# Side-chain replacements in a nanobody modelled against a helix-turn-helix regulator

The target was a helix-turn-helix transcriptional regulator from an Acidobacteriota bacterium.

Target sequence: MDVTRIRQAVRSRLATLGVSQHALARALGVSQATLSLWLNGHREPPAGFEAAAMAELDVIEAAERAATEARTEALARGRADRTGEWRPGVRRKRHGREPARR

Starting nanobody, numbered sequentially: QVQLVESGGGLVQPGGSLRLSCAASGFLVRDAVLGWFRQDPGKEREFVAALNSRTGARAYADSVKGRFTISRDNAKNTLYLQMNNPKPEDTAVYYCARSESSTLYRLITDPDYWGQGTQVTVSS

Modelled complex:
């Protein structure tokens, strides 16, 4: 097992995803102190660590992608619902009530 | 009581496909952390694939990535291993396993329950 490669791969993935070591430790069910020792090279991780870590990070990445897609679709639906009438700052015609001059 | 019963093993040609099933009782697969291991005679059991049903996390051993897929059917309370493009070195007894923990890490390193196994033989 090449612990240097494993450390670097996991650290790089955490940085790319913006995921804390604390969040990964919670997902793995280990203490943050234990994960830190594995990732800083003070302790060798056990067999299976890389596979489990990458699987949990894949879930986090997929959830972030799904949330981004859902937000984008909701914004597009909101714009599509108003494409024929929508104008920034325009009140609805009924609420732009006719002022009575008299 | 927890039971895990594997089935679907047998003889398969290289490049073919085979699907293993693990019928579970005593717990709900949809809430479970489950996996597949395999063992050659005289060797220790080797991790193959794992699934956390609650999070959707899936892990695979490097030797099977891209060829094997773990999945489940919650209605049938069954875990699956789809084996595509099997190789002679995939010949082994395959075991279904469960962890009482909520993490793939504990399943991969120390499962709590095992099935009895099903033989898969990939012809050479």
């Amino acid at each position: 097992m090449d612990v240097t490669r494993i450390r670097q791969a996991v650290r790089s993935r955490l940085a790319t995803l913006g995921v804390s070591q604390h969040a990964l430790a919670r997902a793995l069910g280990v203490s943050q102190a234990t994960l830190s020792l594995w990732l800083n090279g003070h302790r060798e991780p056990p067999a299976g660590f890389e596979a489990a870590a990458m699987a949990e990070l894949d879930v986090i990445e997929a959830a972030e992608r799904a949330a981004t897609e859902a937000r984008t679709e909701a914004l597009a639906r909101g714009r599509a619902d108003r494409t024929g009438e929508w104008r920034p700052g325009v009140r609805r015609k009924r609420h732009g009530r006719e002022p009575a001059r008299r | 009581q927890v039971q895990l019963v594997e089935s679907g093993g047998g003889l398969v040609q290289p490049g073919g496909s085979l699907r293993l099933s693990c019928a579970a009782s005593g717990f709900l697969v949809r809430d479970a952390v489950l996996g597949w291991f395999r063992q050659d005679p005289g060797k220790e059991r080797e991790f193959v694939a794992a699934l956390n049903s609650r999070t959707g996390a899936r892990a695979y051993a490097d030797s099977v990535k891209g060829r094997f897929t773990i999945s489940r059917d919650n209605a049938k309370n069954t875990l699956y291993l789809q084996m595509n493009n099997p190789k002679p070195e995939d010949t082994a007894v395959y075991y279904c396993a469960r962890s009482e923990s909520s993490t793939l890490y504990r399943l991969i390193t120390d499962p709590d329950y095992w099935g009895q196994g099903t033989q898969v033989t990939v012809s050479s």

All structures and binding effects reported here were computed, and none were measured.

## 1. A59S

The first replacement, A59S, altered a CDR2 alanine that rested against the target's Ala51. The variant was a much poorer predicted binder than the parent sequence, here the starting nanobody, and was discarded. It could not be placed reliably on the target. A hydroxyl group was probably ill suited to a close, nonpolar contact with no evident hydrogen-bond partner.

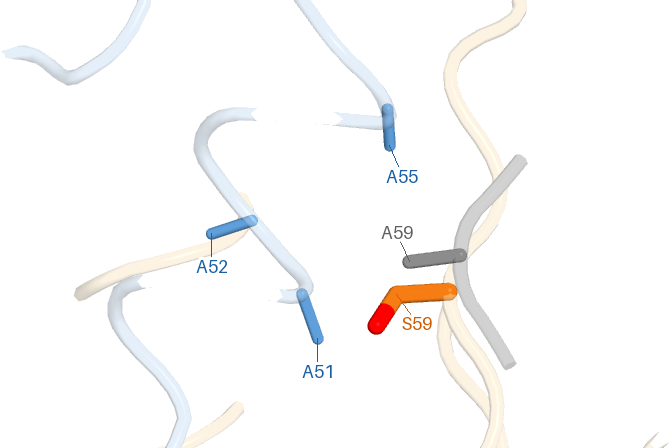
A59S beside target Ala51, Ala52 and Ala55, with the old side chain in gray, the new one in orange and target residues in blue. Throughout, dashed lines are the polar contacts of just the one model drawn; the discussion ignores those that don't recur across predictions.

## 2. A57V

A57V enlarged another CDR2 alanine, which lay against the target's Ala55. This replacement was expected to hurt binding and was not kept. No dependable binding geometry emerged. Valine is also nonpolar, so its branched bulk against the target helix was the likelier problem.

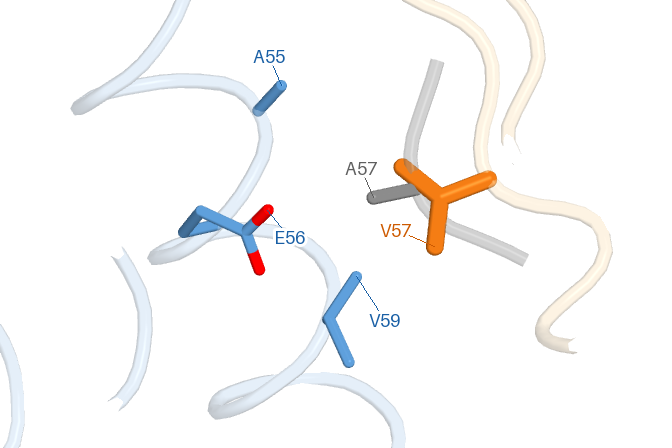
A57V with target Ala55, Glu56 and Val59.

## 3. A57K and R106N

This step paired A57K, at the contact with target Ala55, with R106N in CDR3, where the arginine grazed target Gly29. The result was a far poorer predicted binder and was dropped. Its position on the target was uncertain. Lysine may have crowded the site as valine seemed to, although the effect of R106N could not be separated.

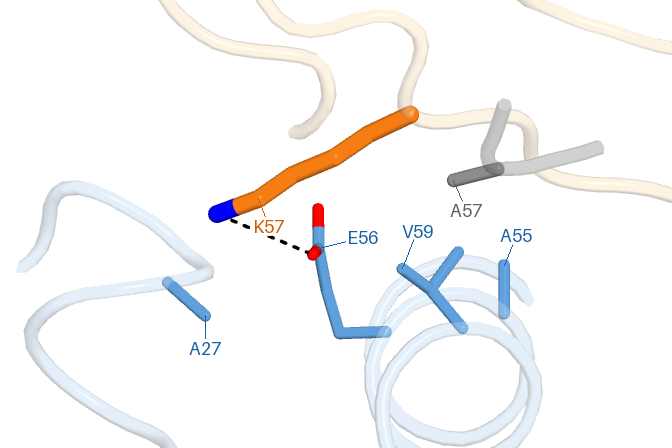
A57K with target Ala27, Ala55, Glu56 and Val59.

## 4. A59Y

A59Y put an aromatic ring in place of the methyl group touching target Ala51. It was expected to hurt binding severely, and the parent sequence was retained. The complex could not be modelled with confidence. Together with the serine result, this suggested a site with little tolerance for either polarity or bulk.

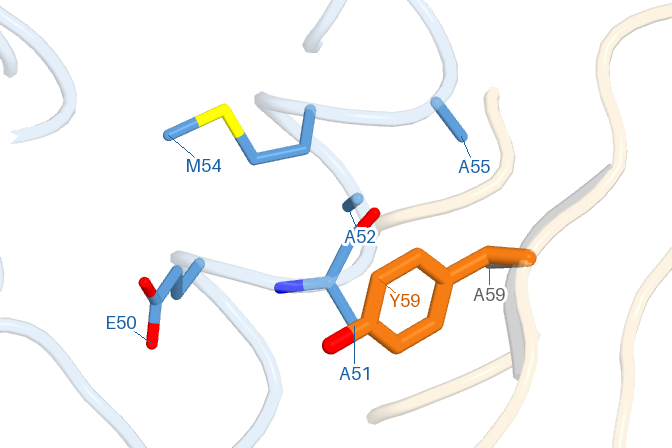
A59Y, with the variant overlaid on the earlier design's pose, near target Glu50, Ala51, Ala52, Met54 and Ala55.

## 5. R58M

R58M removed the charge from a CDR2 residue that only brushed the target's Ala55. Predicted binding was essentially unchanged, and the replacement was not adopted. Methionine made the same marginal contact, implying that the positive charge contributed little.

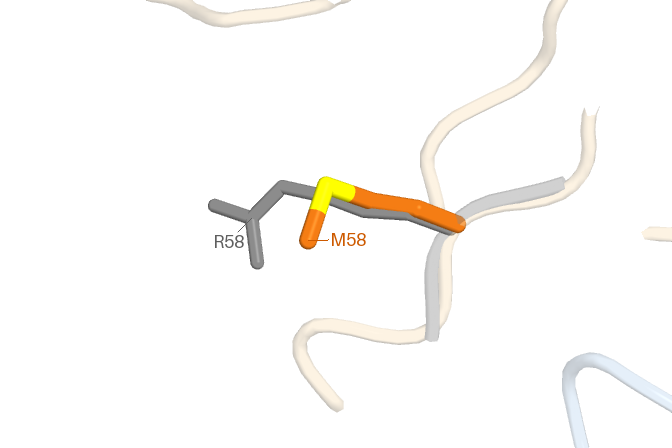
R58M, with no target residue close enough to be drawn.

## 6. L104Y

In CDR3, L104Y replaced a leucine in light contact with target Ala52, Ala55 and Glu56. The variant was a poorer predicted binder and was set aside. Tyr104 pressed more closely against Ala52 and Glu56, and the binder's Thr103 gained a contact with target Gly29. These added contacts did not explain the decline.

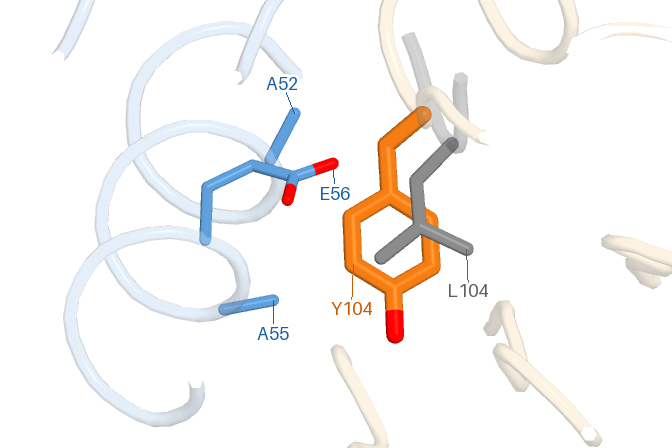
L104Y with target Ala52, Ala55 and Glu56.

## 7. R58A

R58A cut back the arginine that skimmed target Ala55 to a single methyl group. The expected effect on binding was negligible, so the parent sequence stood. Alanine kept the faint contact. Since arginine, methionine and alanine performed alike, this side chain appeared peripheral.

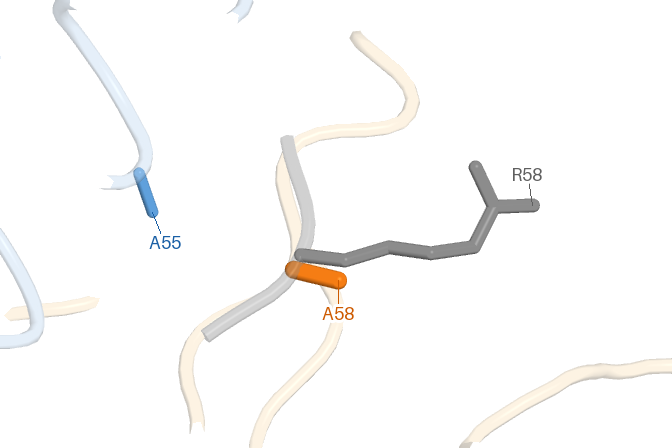
R58A with target Ala55.

## 8. A59I and I108R

A59I changed the contact with target Ala51, while I108R replaced a CDR3 isoleucine lying against target Gly48 and Ala52. Together they gave a much poorer predicted binder, which was rejected. No reliable arrangement of the complex was found. Either extra bulk at position 59 or a charge against the nonpolar patch facing position 108 could have been responsible.

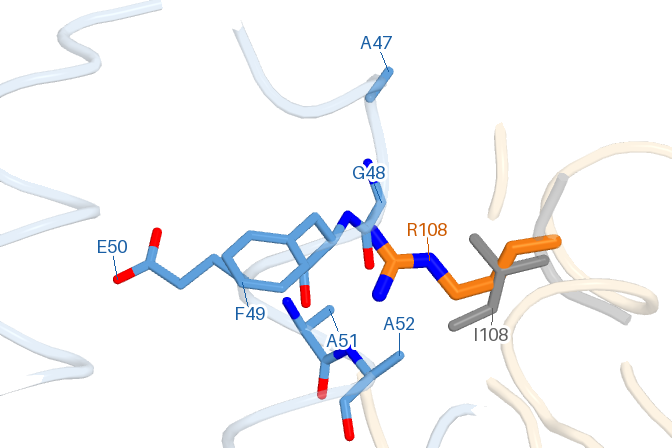
I108R, with the variant overlaid on the earlier design's pose, near target residues Ala47 through Ala52.

## 9. Y105E

Y105E exchanged a CDR3 tyrosine that contacted target Val30, Trp38 and Pro46 for an acidic residue. The variant was a better predicted binder and became the parent sequence. Glu105 kept only the Pro46 contact, but in CDR2 both Asn52 and Thr55 now formed hydrogen bonds to target Glu56, with Thr55 also resting against it. Removing the large ring may have let the nanobody settle differently, so the gain need not have come from the charge.

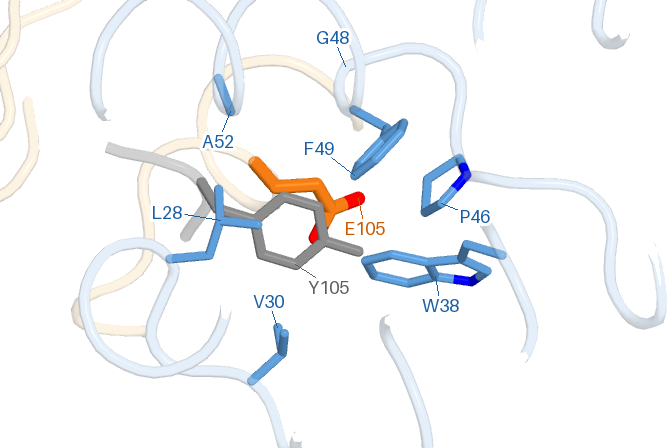
Y105E with target Leu28, Val30, Trp38, Pro46, Gly48, Phe49 and Ala52.

## 10. G56D and I108L

G56D added a side chain to a CDR2 glycine that grazed target Val59, and I108L reshaped the residue contacting target Gly48, Ala51 and Ala52. The pair was expected to hurt binding greatly and was not carried forward. The modelled placement was unreliable. Aspartate may have strained the loop or been repelled by target Glu56, or leucine may have fitted the patch less well than isoleucine.

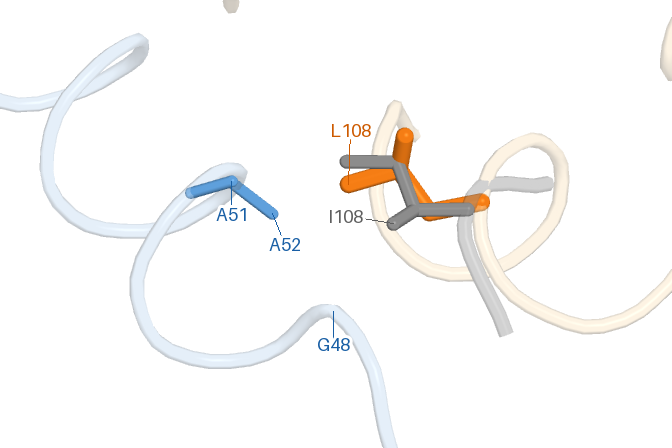
I108L with target Gly48, Ala51 and Ala52.

## 11. A57V and E105T

A57V was combined with E105T. In the parent sequence, Ala57 touched target Ala55 and Glu56, and Glu105 touched target Pro46. A far poorer predicted binder resulted, and neither replacement was kept. No trustworthy complex was obtained. Because A57V had been unfavorable alone, this step said little about threonine at position 105.

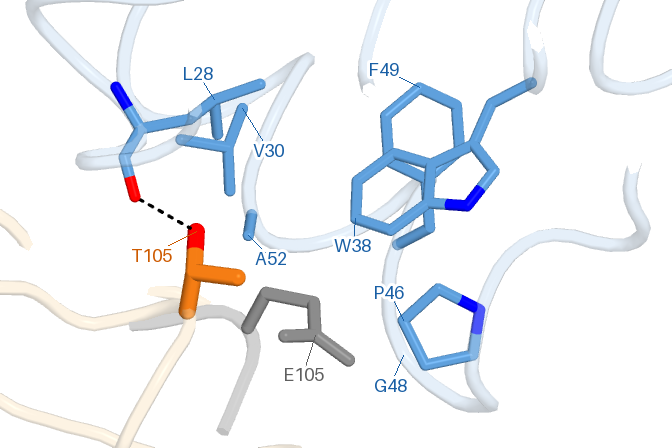
E105T with target Leu28, Val30, Trp38, Pro46, Gly48, Phe49 and Ala52.

## 12. N52E and A57V

N52E replaced the CDR2 asparagine hydrogen-bonded to target Glu56, while A57V again altered the contact with target Ala55 and Glu56. The combination was expected to hurt binding substantially and was discarded. Its binding geometry remained unresolved. Glutamate would have swapped a hydrogen-bond donor for a repelling charge beside Glu56, but its share of the loss could not be distinguished from that of valine.

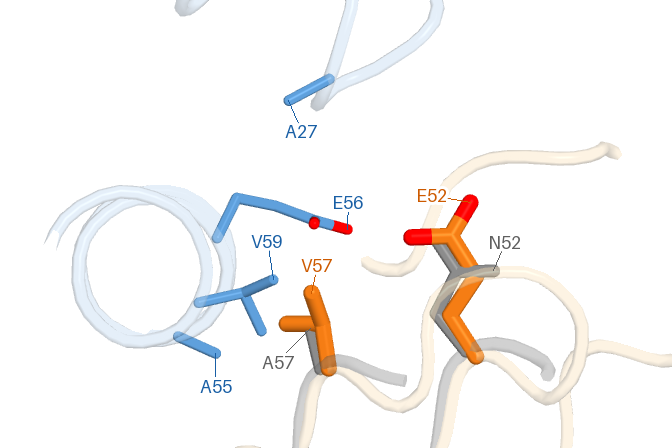
A57V and N52E, with the variant overlaid on the earlier design's pose, near target Ala27, Ala55, Glu56 and Val59.

## 13. L104I

L104I exchanged the CDR3 leucine, which now rested against target Ala52, for its isomer. This variant was a much poorer predicted binder, leaving the parent sequence in place. It had no well-defined position on the target. With size and hydrophobicity conserved, shape was the probable cause, since isoleucine branches closer to the backbone.

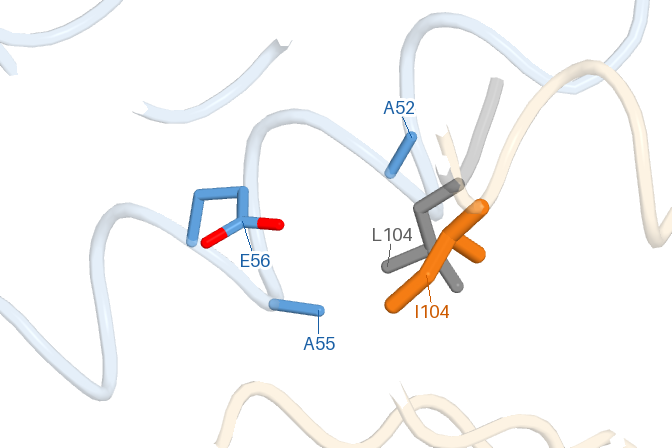
L104I with target Ala52, Ala55 and Glu56.

## 14. A59D and T103E

A59D and T103E introduced acids at the CDR2 contact with target Ala51 and the CDR3 contact with target Gly29, respectively. They were expected to hurt binding heavily and were dropped. The model gave no convincing complex. Burying a carboxylate against either uncharged site would be costly, and the earlier results at position 59 made A59D a plausible contributor.

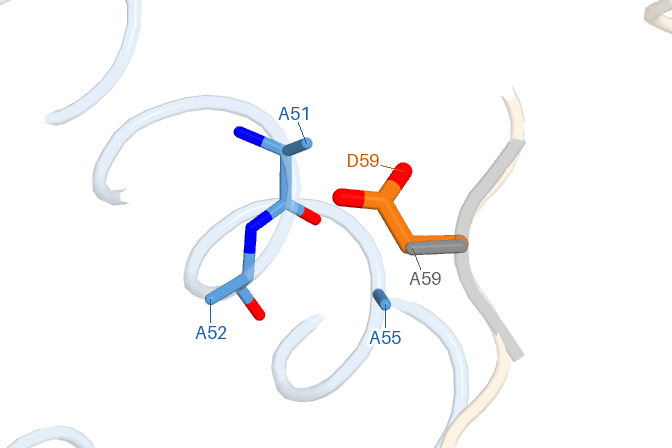
A59D, with the variant overlaid on the earlier design's pose, near target Ala51, Ala52 and Ala55.

## 15. R54I and T109N

R54I in CDR2 and T109N in CDR3 replaced residues that hydrogen-bonded to the target backbone, at Ala27 and Gly48 respectively. The variant was a poorer predicted binder and was not retained. Ile54 made no persistent target contact, and Asn109 lay against target Ala47 instead. Losing the hydrogen bonds probably mattered, although neither replacement was tested alone.

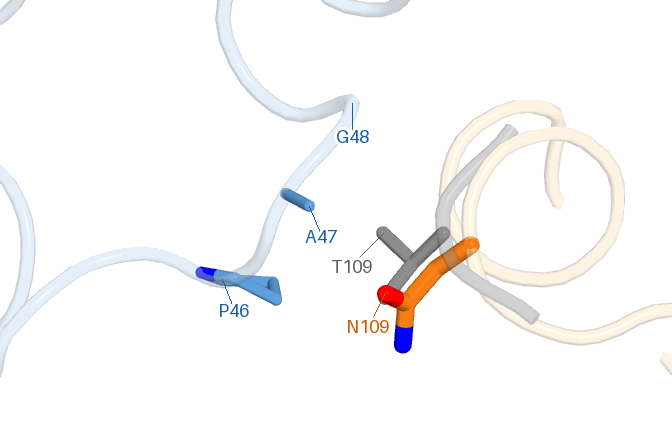
T109N with target Pro46, Ala47 and Gly48.

## 16. E105P

E105P placed proline at the CDR3 position touching target Pro46. The replacement was expected to hurt binding, so glutamate stayed. Pro105 contacted target Leu28 and Ala52, while the binder's Ile108 lost its contact with target Ala51. Proline's rigid backbone may have shifted the loop enough to outweigh the new nonpolar contacts.

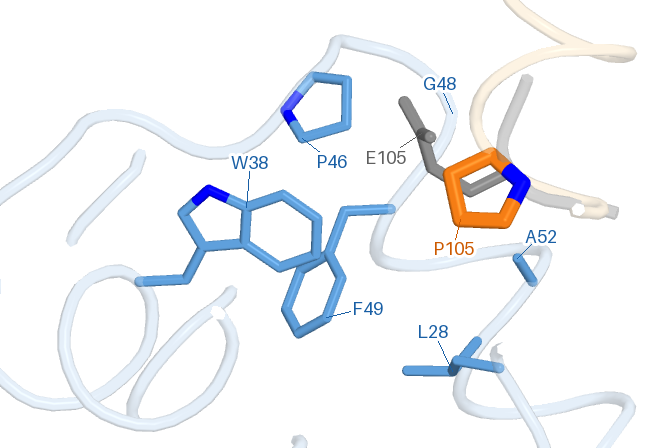
E105P with target Leu28, Trp38, Pro46, Gly48, Phe49 and Ala52.

## 17. A32S and E105L

A32S changed a CDR1 residue with no lasting target contact, and E105L replaced the glutamate touching target Pro46. The double variant was a better predicted binder and became the parent sequence. Ser32 likewise made no lasting contact, whereas Leu105 nestled against target Leu28, Trp38 and Ala52. The binder's Asn52 and Thr55 lost their interactions with target Glu56, and framework Asp62 came close to the like-charged target Glu50. Leucine's fit in the hydrophobic site probably outweighed these costs, though an indirect contribution from Ser32 could not be excluded.

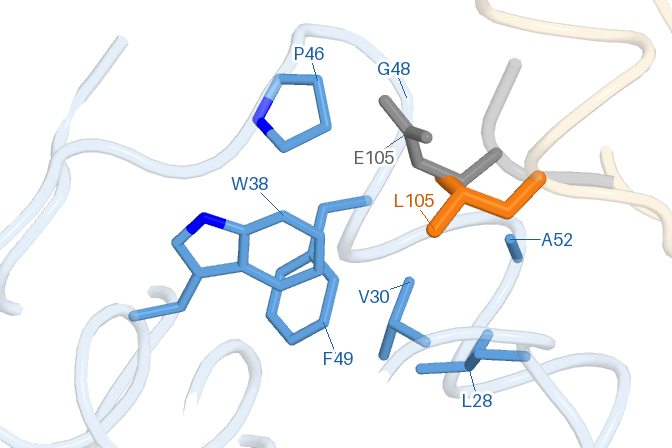
E105L with target Leu28, Val30, Trp38, Pro46, Gly48, Phe49 and Ala52.

## 18. L104Y

L104Y was applied to the new parent sequence, in which Leu104 lightly touched target Ala52, Ala55 and Glu56. It gave a much poorer predicted binder and was rejected. Tyr104 lay against target Gly48 and Ala52 and hydrogen-bonded to the Gly48 backbone, and the binder's Asn52 and Thr55 regained their hydrogen bonds to target Glu56. However, the binder's Ile108 lost its contact with Ala52. The ring may have displaced Ile108, at a cost the extra hydrogen bonds did not repay.

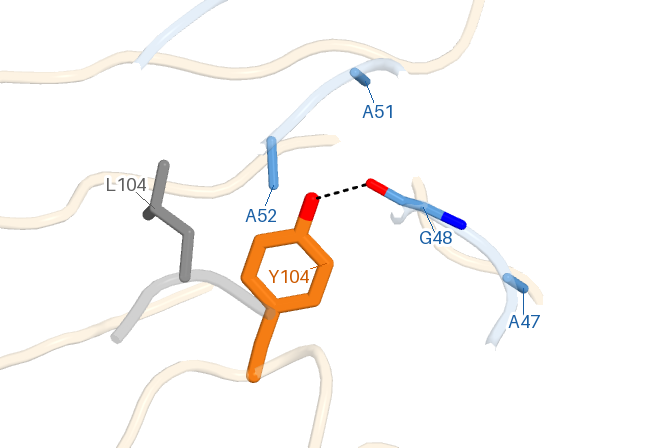
L104Y, with the old binder overlaid on the new pose, near target Ala47, Gly48, Ala51 and Ala52.

## Final design and what the predictions favor

The best design came from step 17 and differed from the start by A32S and Y105L. It was a far better predicted binder than the starting nanobody, with a confidently modelled interface.

Final sequence: QVQLVESGGGLVQPGGSLRLSCAASGFLVRDSVLGWFRQDPGKEREFVAALNSRTGARAYADSVKGRFTISRDNAKNTLYLQMNNPKPEDTAVYYCARSESSTLLRLITDPDYWGQGTQVTVSS

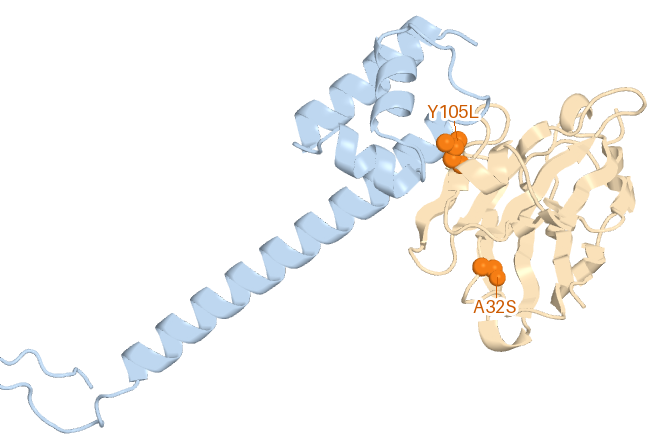
The final complex, with the target in pale blue, the binder in pale orange and side chains that differ from the start as orange spheres.

The predictions favored close, nonpolar contact with the target's alanine-rich helix and the adjoining hydrophobic site. In CDR2, Ala57 and Ala59 met target Ala55 and Ala51, and every variant that replaced either was a poorer predicted binder. Position 58, between them, tolerated varied side chains.

In CDR3, the favored residue at position 105 was a leucine reaching target Leu28, Trp38 and Ala52, although it was tested only alongside Ser32. Leucine was also preferred at position 104, over both tyrosine and isoleucine. Thr103, Ile108 and Thr109 completed the interface against target Leu28, Ala52 and Pro46, respectively, but were replaced only in combinations, so their requirements were less certain. The closeness of binder Asp62 to target Glu50 remained an untested liability.

Overall, the predictions favored keeping alanine at positions 57 and 59 and well-fitting aliphatic side chains in CDR3. They argued against added bulk or polarity facing the target's alanines, against proline at position 105, and against gaining hydrogen bonds at the expense of nonpolar fit.